Researcher: The target is the RNA-binding S4 domain-containing protein from the Parcubacteria group.

Target sequence: MDNVIFPMRINKYLAQKFNSTRRSVDEFIKKKQVFINNKLAVLGDKVQATDVVEFRYRGKLPPPSSKYRS

Starting binder sequence: SREEREYLRQQARRFIRALEAARPGEPIVMTIRRKDLRTEAERRAMMRFIDLAMEILDEYMERTGRAHEFYIRIFDSESQ

Backbone model:
Amino acid sequence: MDNVIFPMRINKYLAQKFNSTRRSVDEFIKKKQVFINNKLAVLGDKVQATDVVEFRYRGKLPPPSSKYRS
Amino acid sequence: SREEREYLRQQARRFIRALEAARPGEPIVMTIRRKDLRTEAERRAMMRFIDLAMEILDEYMERTGRAHEFYIRIFDSESQ
Repeated sequence: MDNVIFPMRINKYLAQKFNSTRRSVDEFIKKKQVFINNKLAVLGDKVQATDVVEFRYRGKLPPPSSKYRS
Repeated sequence: SREEREYLRQQARRFIRALEAARPGEPIVMTIRRKDLRTEAERRAMMRFIDLAMEILDEYMERTGRAHEFYIRIFDSESQ
């Protein structure tokens, strides 16, 4: 029998792992920075114990073209 | 605490080495398993590391002009 309650809301899950708040994790989710099993997570998603959760950050690079931005 | 700072420093060094070795378009993957966050100090340091890694990445990309991204990949090795 499981000693851990899954499925768990993704924001609770990551708040525990990151020692952060659910509000902060919701912001990551809104910014499309959270993935569950290689799929974009949305607010309210649930995590199973066997899922792979990723926080992804793409750095802020100046525009790749370097030519003209508008 | 000193333990938090030491953990943060160690993870930052790992991140910087991985970033310097990363090929263009290759994400830097930092894997976290349940065993990797054994102490409360390590758990408290995790968000601080993520914030620091974002700063390091942005500054590195600004300096080099190379595109990079990183993933914090979490395996929660529940046995049942």

Modeller: Every structure and binding outcome here is predicted; none is measured.

Researcher: Is predicted binding lower or higher after the binder substitutions R43K, Y71F and Q80K?

Modeller: Lower, so the starting binder remains the working design. Lys43 gains contact with target Lys17, Phe18 and Asn19, Phe71 still meets target Arg56, and Lys80 stays off the interface. Binder Ile72 loses target Phe18, but these contacts don't clearly explain the decline.

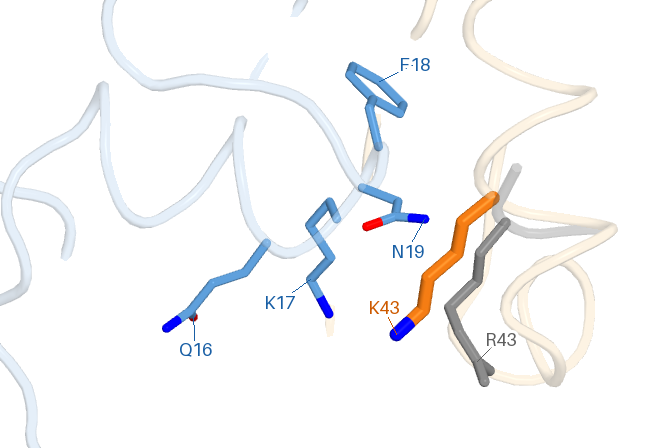
R43K beside target Lys17, Phe18 and Asn19, with the old side chain gray, the new one orange and target residues blue. Each close-up shows one of several predicted models, with close polar atoms joined by dashes; the discussion ignores those that don't recur across predictions.

Researcher: Are M46L, E62A, F70K and E78Q together beneficial, detrimental or neutral?

Modeller: Strongly detrimental in the prediction, with no reliable bound arrangement. Binder Met46 normally rests on target Phe18, and binder Phe70 on target Phe55 and Tyr57. A charged lysine may suit those rings poorly, though its effect isn't isolated.

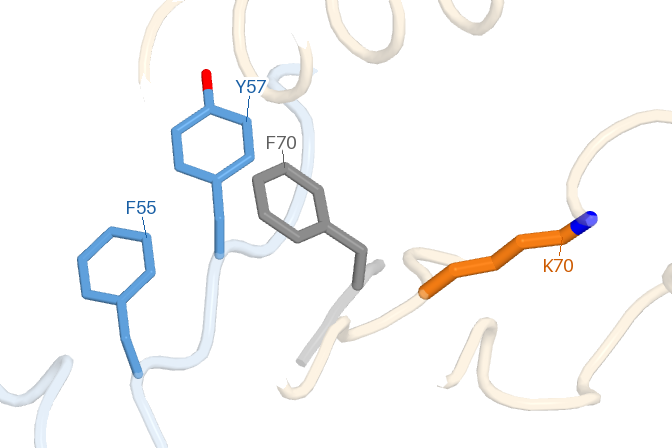
F70K, overlaid on the earlier design's pose, with target Phe55 and Tyr57.

Researcher: Do E62D, E69R, Y71M and I74V damage binding?

Modeller: They don't; predicted binding is stable, and the working design stays. Val74 keeps its backbone hydrogen bond to target Val53 and adds nonpolar contacts, including target Leu14 and Phe55. Reversing the charge at binder position 69 removes a salt bridge to target Arg58. Gains and losses may cancel.

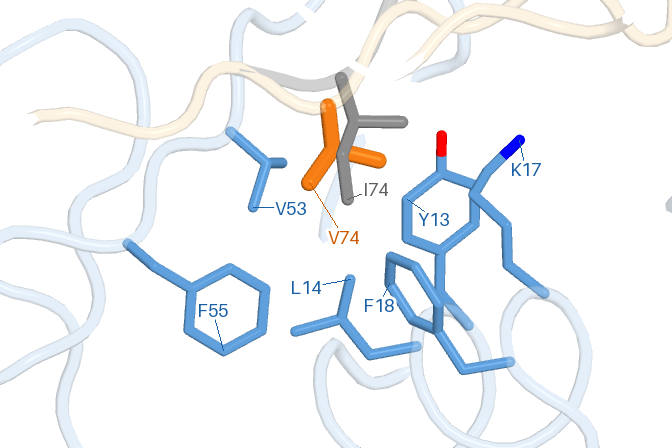
I74V among target Leu14, Lys17, Phe18, Val53 and Phe55.

Researcher: Is binding lower or higher with F70W, Y71V, R73F and D76L?

Modeller: Much lower, as modelled. The backbone hydrogen bonds to target Tyr57 and Phe55 move from binder positions 70 and 72 to 71 and 73, suggesting the strand slips by one residue. Salt bridges to target Glu54, Lys17 and Arg58 also disappear.

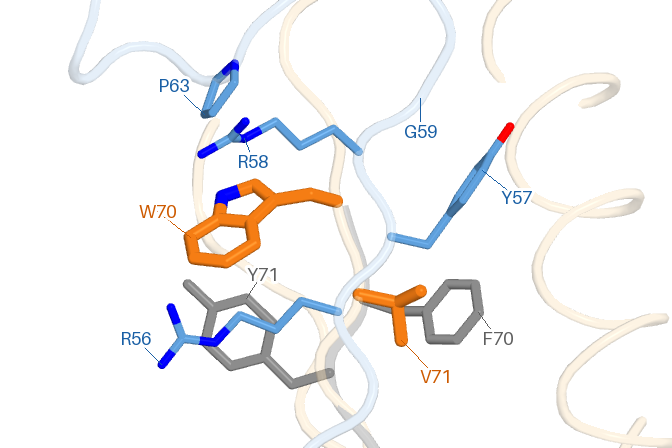
F70W and Y71V near target Arg56, Tyr57 and Arg58, with the old binder overlaid on the new pose.

Researcher: Which label fits M54Y, E62V, F75Y and E78T: beneficial, detrimental or neutral?

Modeller: Detrimental, by a large predicted margin. Tyr54 touches target Gln33 and Tyr57 but gives up methionine's contact with target Phe55, which binder Phe70 also loses. Tyr75 leaves target Val52. Poorer coverage of this nonpolar surface may be the cost.

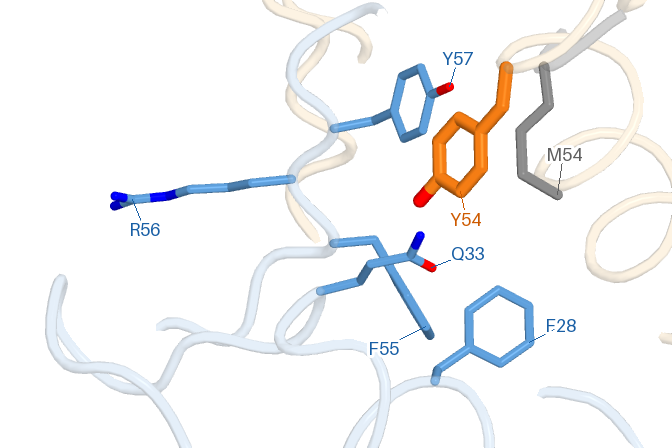
M54Y with target Phe28, Gln33, Phe55 and Tyr57.

Researcher: Do R43A, M47W and L57S harm binding?

Modeller: They do; predicted binding suffers badly. Bulky Trp47 reaches beyond methionine's partners, target Phe18 and Phe28, to Leu14, Val25 and Phe55. However, the binder shifts, losing its backbone bond to target Gly59 and its salt bridge to target Arg58. Extra local contact need not improve the whole interface.

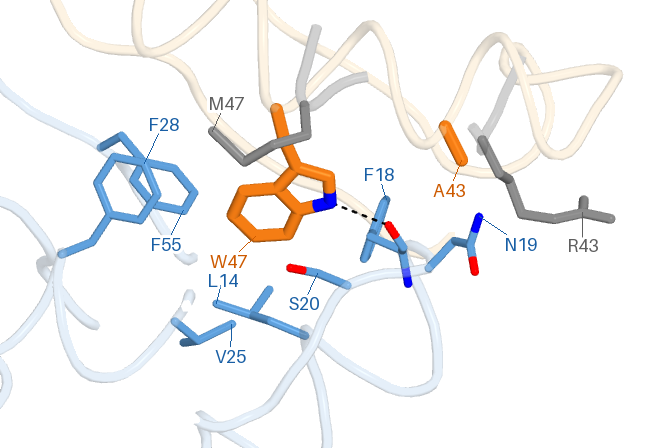
M47W and R43A around target Phe18, Asn19, Val25 and Phe28.

Researcher: Does binding fall or rise with L57T, H68W, I72F and R73H?

Modeller: It is predicted to fall sharply. Phe72 keeps the backbone bond to target Phe55 but loses isoleucine's packing against target Phe18 and Phe55, perhaps because a rigid ring fits poorly there. His73 replaces the salt bridge to target Glu54 with a hydrogen bond.

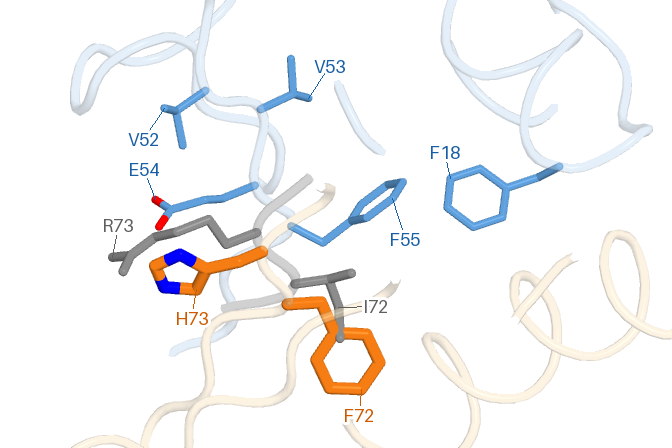
I72F and R73H beside target Phe18, Glu54 and Phe55.

Researcher: Is the mutant with I28V, R43Q and Y71R beneficial, detrimental or neutral?

Modeller: Beneficial in the prediction, so it becomes the working design. Gln43 settles against target Phe18 and Asn19, which arginine only grazes. Arg71 adds contact with acidic target Glu54, despite lying near positive target Arg56. Val28 has no lasting target contact. No substitution can take sole credit.

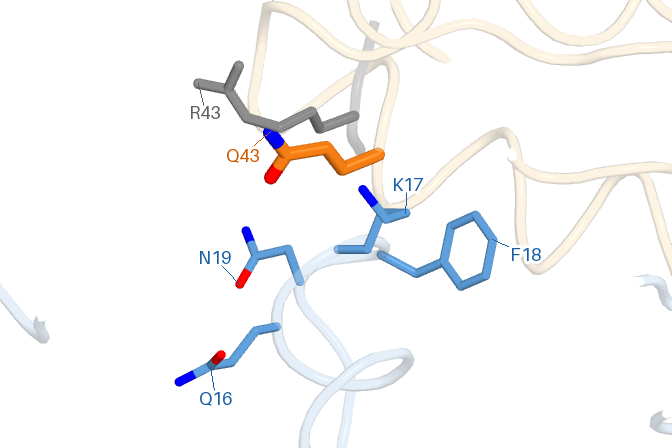
R43Q near target Lys17, Phe18 and Asn19.

Researcher: On that design, do R44T, M54Q, R71K and F75E damage binding?

Modeller: They don't; modelled binding holds steady, and the mutant isn't carried forward. Thr44 hydrogen-bonds to target Asn19, and Gln54 to the backbone of target Arg58. These bonds may offset Lys71 losing target Glu54 and binder Asp58 losing its bonds to target Tyr57 and Lys60.

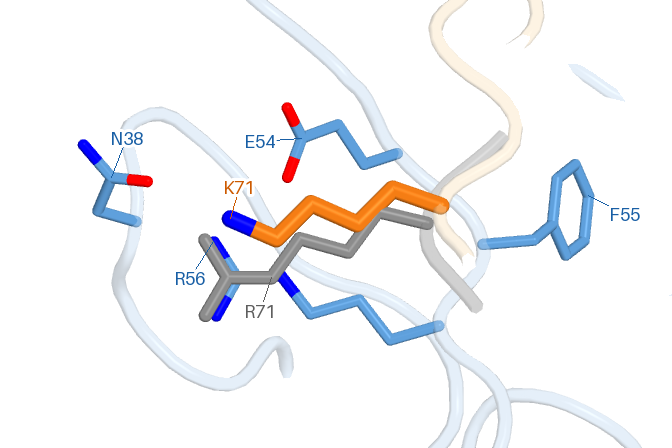
R71K with target Glu54, Phe55 and Arg56.

Researcher: Is binding lower or higher after Q43I, M61W, F70L and I74Y?

Modeller: Far lower, by prediction. Tyr74 loses isoleucine's contact with target Phe55, and Trp61 meets target Pro62 instead of Gly59, Lys60 and Leu61. Ile43 and Leu70 keep the existing partners, so the two enlarged side chains are plausible causes.

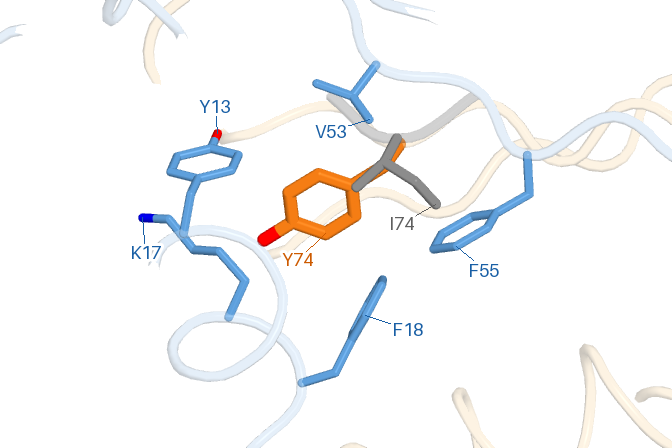
I74Y among target Lys17, Phe18, Val53 and Phe55.

Researcher: How would you label L57N, F70M, R73T and E78D?

Modeller: Detrimental to predicted binding. Thr73 hydrogen-bonds to target Glu54 but loses arginine's salt bridge and its contact with target Val52, which may matter. Asn57 only brushes target Tyr57, while Met70 retains both packing and a backbone bond there.

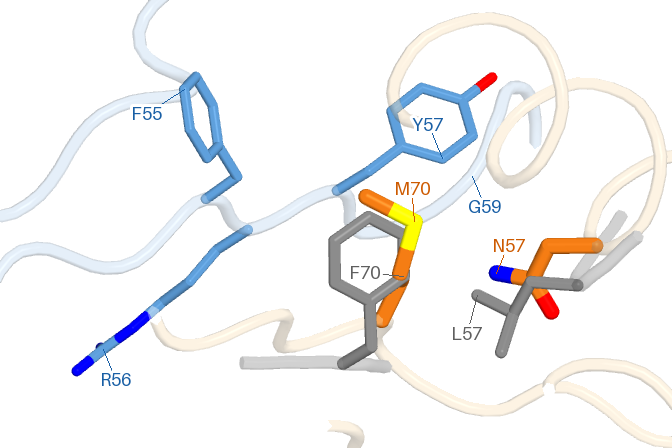
F70M and L57N near target Phe55, Tyr57 and Gly59.

Researcher: Do D51G, L57N, F70W and I72L hurt binding?

Modeller: They don't; predicted binding improves, and this mutant becomes the working design. Leu72 adds packing against target Phe55 to its backbone bond. Asn57 now lies against target Tyr57 and hydrogen-bonds to its backbone. Trp70 keeps only its backbone bond to that tyrosine, and Gly51 gives up target Phe28. L57N and F70W also appear in poorer mutants, so their value may depend on the accompanying residues.

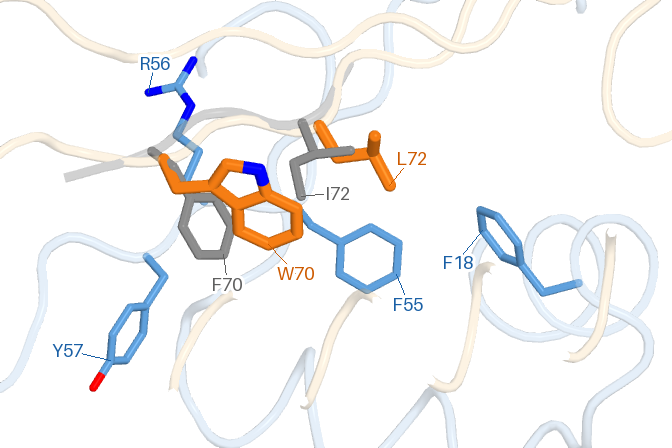
I72L and F70W beside target Phe18, Phe55 and Tyr57.

Researcher: From there, do M46F, I50L and R71K lower or raise binding?

Modeller: They lower predicted binding greatly, leaving no trustworthy pose. In the working design, Met46 touches target Phe18, Ile50 touches target Phe18, Phe28 and Phe55, and Arg71 lies against target Arg56. The aromatic cluster may be sensitive to side-chain shape, but there are no dependable new contacts to confirm it.

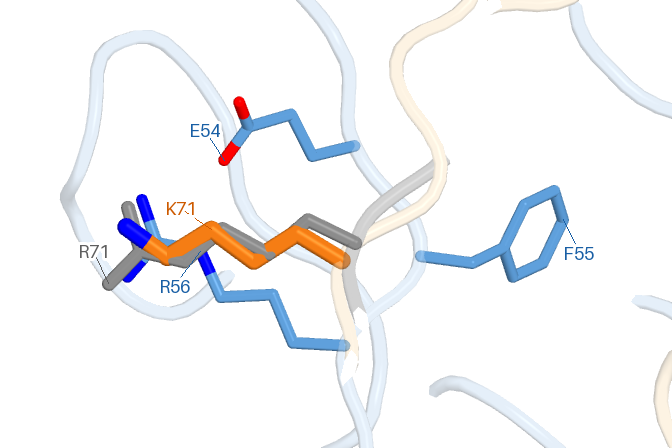
R71K alongside target Glu54, Phe55 and Arg56.

Researcher: Are I32D, M46L, M47T and I74V beneficial, detrimental or neutral?

Modeller: Severely detrimental, as computed. Asp32 loses target Phe18, although Leu46 keeps it. Thr47 trades packing against target Phe18, Ser20 and Phe28 for a hydrogen bond to the Phe18 backbone, and Val74 loses target Phe55. Polar groups at binder positions 32 and 47 probably cover these rings poorly.

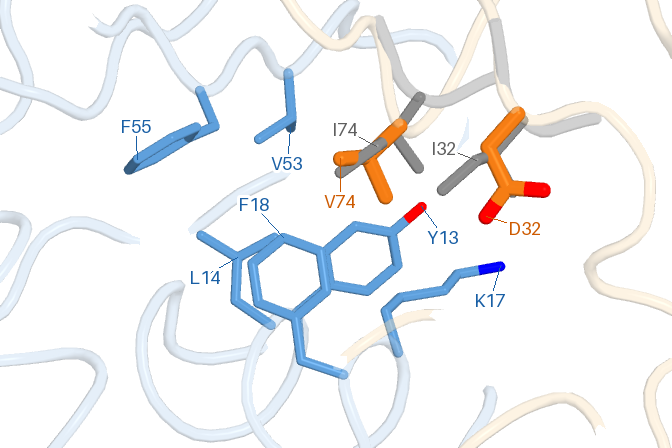
I74V and I32D around target Lys17, Phe18, Val53 and Phe55.

Researcher: Do E40N, Q43Y, M54T and R71Q impair binding?

Modeller: They do; predicted binding suffers greatly, and the binder can't be placed with confidence. Gln43 ordinarily meets target Phe18 and Asn19, while Met54 spans target Phe28, Gln33 and Tyr57. Threonine is shorter and less suited to a helix, but the cause remains uncertain.

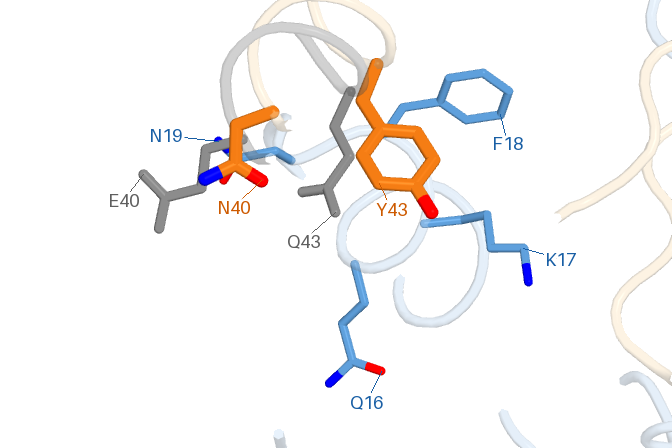
Q43Y and E40N near target Lys17, Phe18 and Asn19.

Researcher: Is binding lower or higher with L37S, R44S, R73Q and I74V?

Modeller: Much lower in the model. Ser37 loses target Phe18, Gln73 loses the salt bridge to target Glu54, and Val74 keeps its backbone bond to target Val53 without the packing. Ser44's new hydrogen bonds to target Phe18 and Asn19 apparently don't compensate.

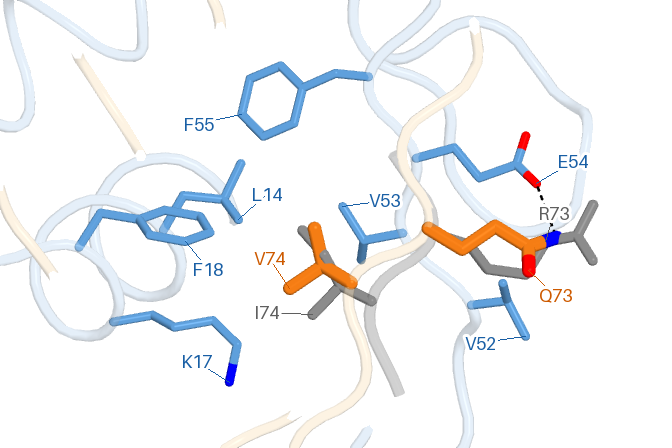
I74V and R73Q with target Phe18, Val53, Glu54 and Phe55.

Researcher: Which label suits E69K, R73I and F75Y?

Modeller: Detrimental, with a large predicted drop. Lys69 leaves target Arg58, Tyr75 leaves target Val52, and Ile73 only skims target Glu54, with no charge to pair with it. An earlier mutant tolerates a positive residue at 69, so the other losses may matter more.

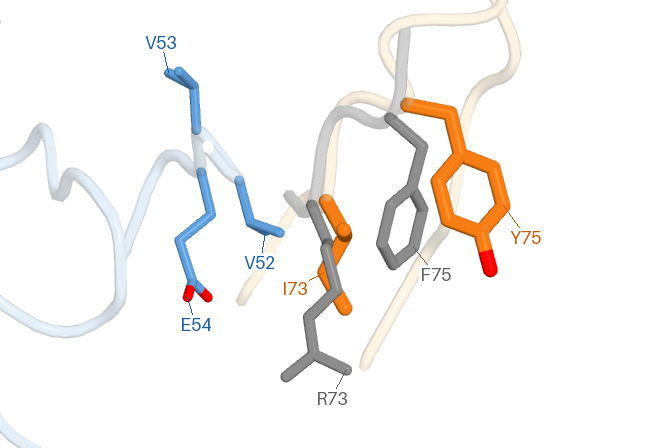
R73I and F75Y beside target Val52, Val53 and Glu54.

Researcher: Do A45G, M61A, L72V and D76N damage binding?

Modeller: They do; predicted binding suffers heavily. The shorter Val72 loses packing against target Phe55. Neutral Asn76 gives up the salt bridge to target Lys17 and the hydrogen bond to target Tyr13, bonding instead to the backbone of target Ala49. Gly45, off the interface, might loosen its helix.

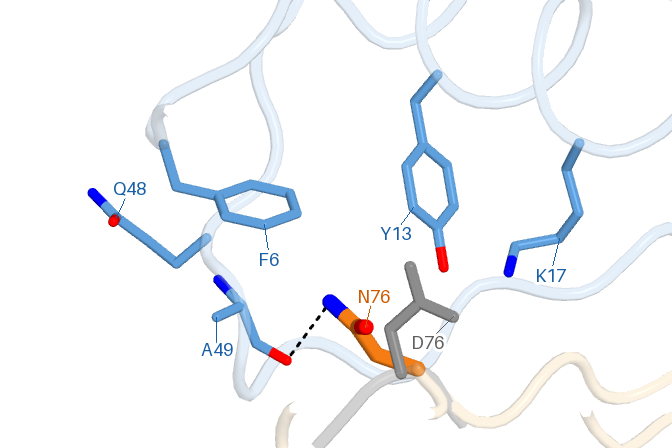
D76N near target Tyr13, Lys17 and Ala49.

Researcher: Which design is best overall?

Modeller: The one combining I28V, R43Q and Y71R with D51G, L57N, F70W and I72L. It is predicted to bind better than the starting binder, with a confidently modelled interface.

Final sequence: SREEREYLRQQARRFIRALEAARPGEPVVMTIRRKDLRTEAEQRAMMRFIGLAMEINDEYMERTGRAHEWRLRIFDSESQ

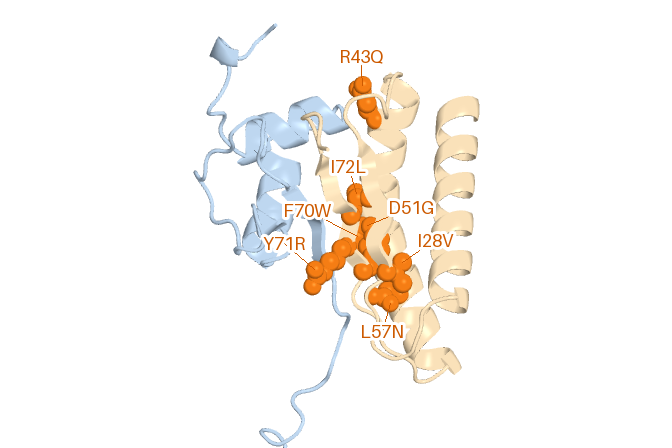
The final complex, with the target pale blue, the binder pale orange and side chains that differ from the start as orange spheres.

Researcher: What does this target want from a binder?

Modeller: The predictions favor a binder strand whose positions 70, 72 and 74 pair with the backbone of target Tyr57, Phe55 and Val53. Medium aliphatic side chains, Leu72 and Ile74, supply its packing. Binder Arg73 and Asp76 complement the charges of target Glu54 and Lys17, and binder Phe75 covers target Val52.

On the binder helix, they favor nonpolar Met46, Met47 and Ile50 against the cluster of target Phe18, Phe28 and Phe55, with binder Ile32, Leu37 and Gln43 helping to surround Phe18. Binder Met54 lies against target Tyr57, while binder Asn57 and Asp58 hydrogen-bond to it.

Because the substitutions come in groups, individual preferences are inferences. Still, the predictions argue against removing the charges at binder positions 73 and 76, putting aromatic bulk at 46, 47, 54, 72 or 74, and placing small polar residues at 32, 37 or 47.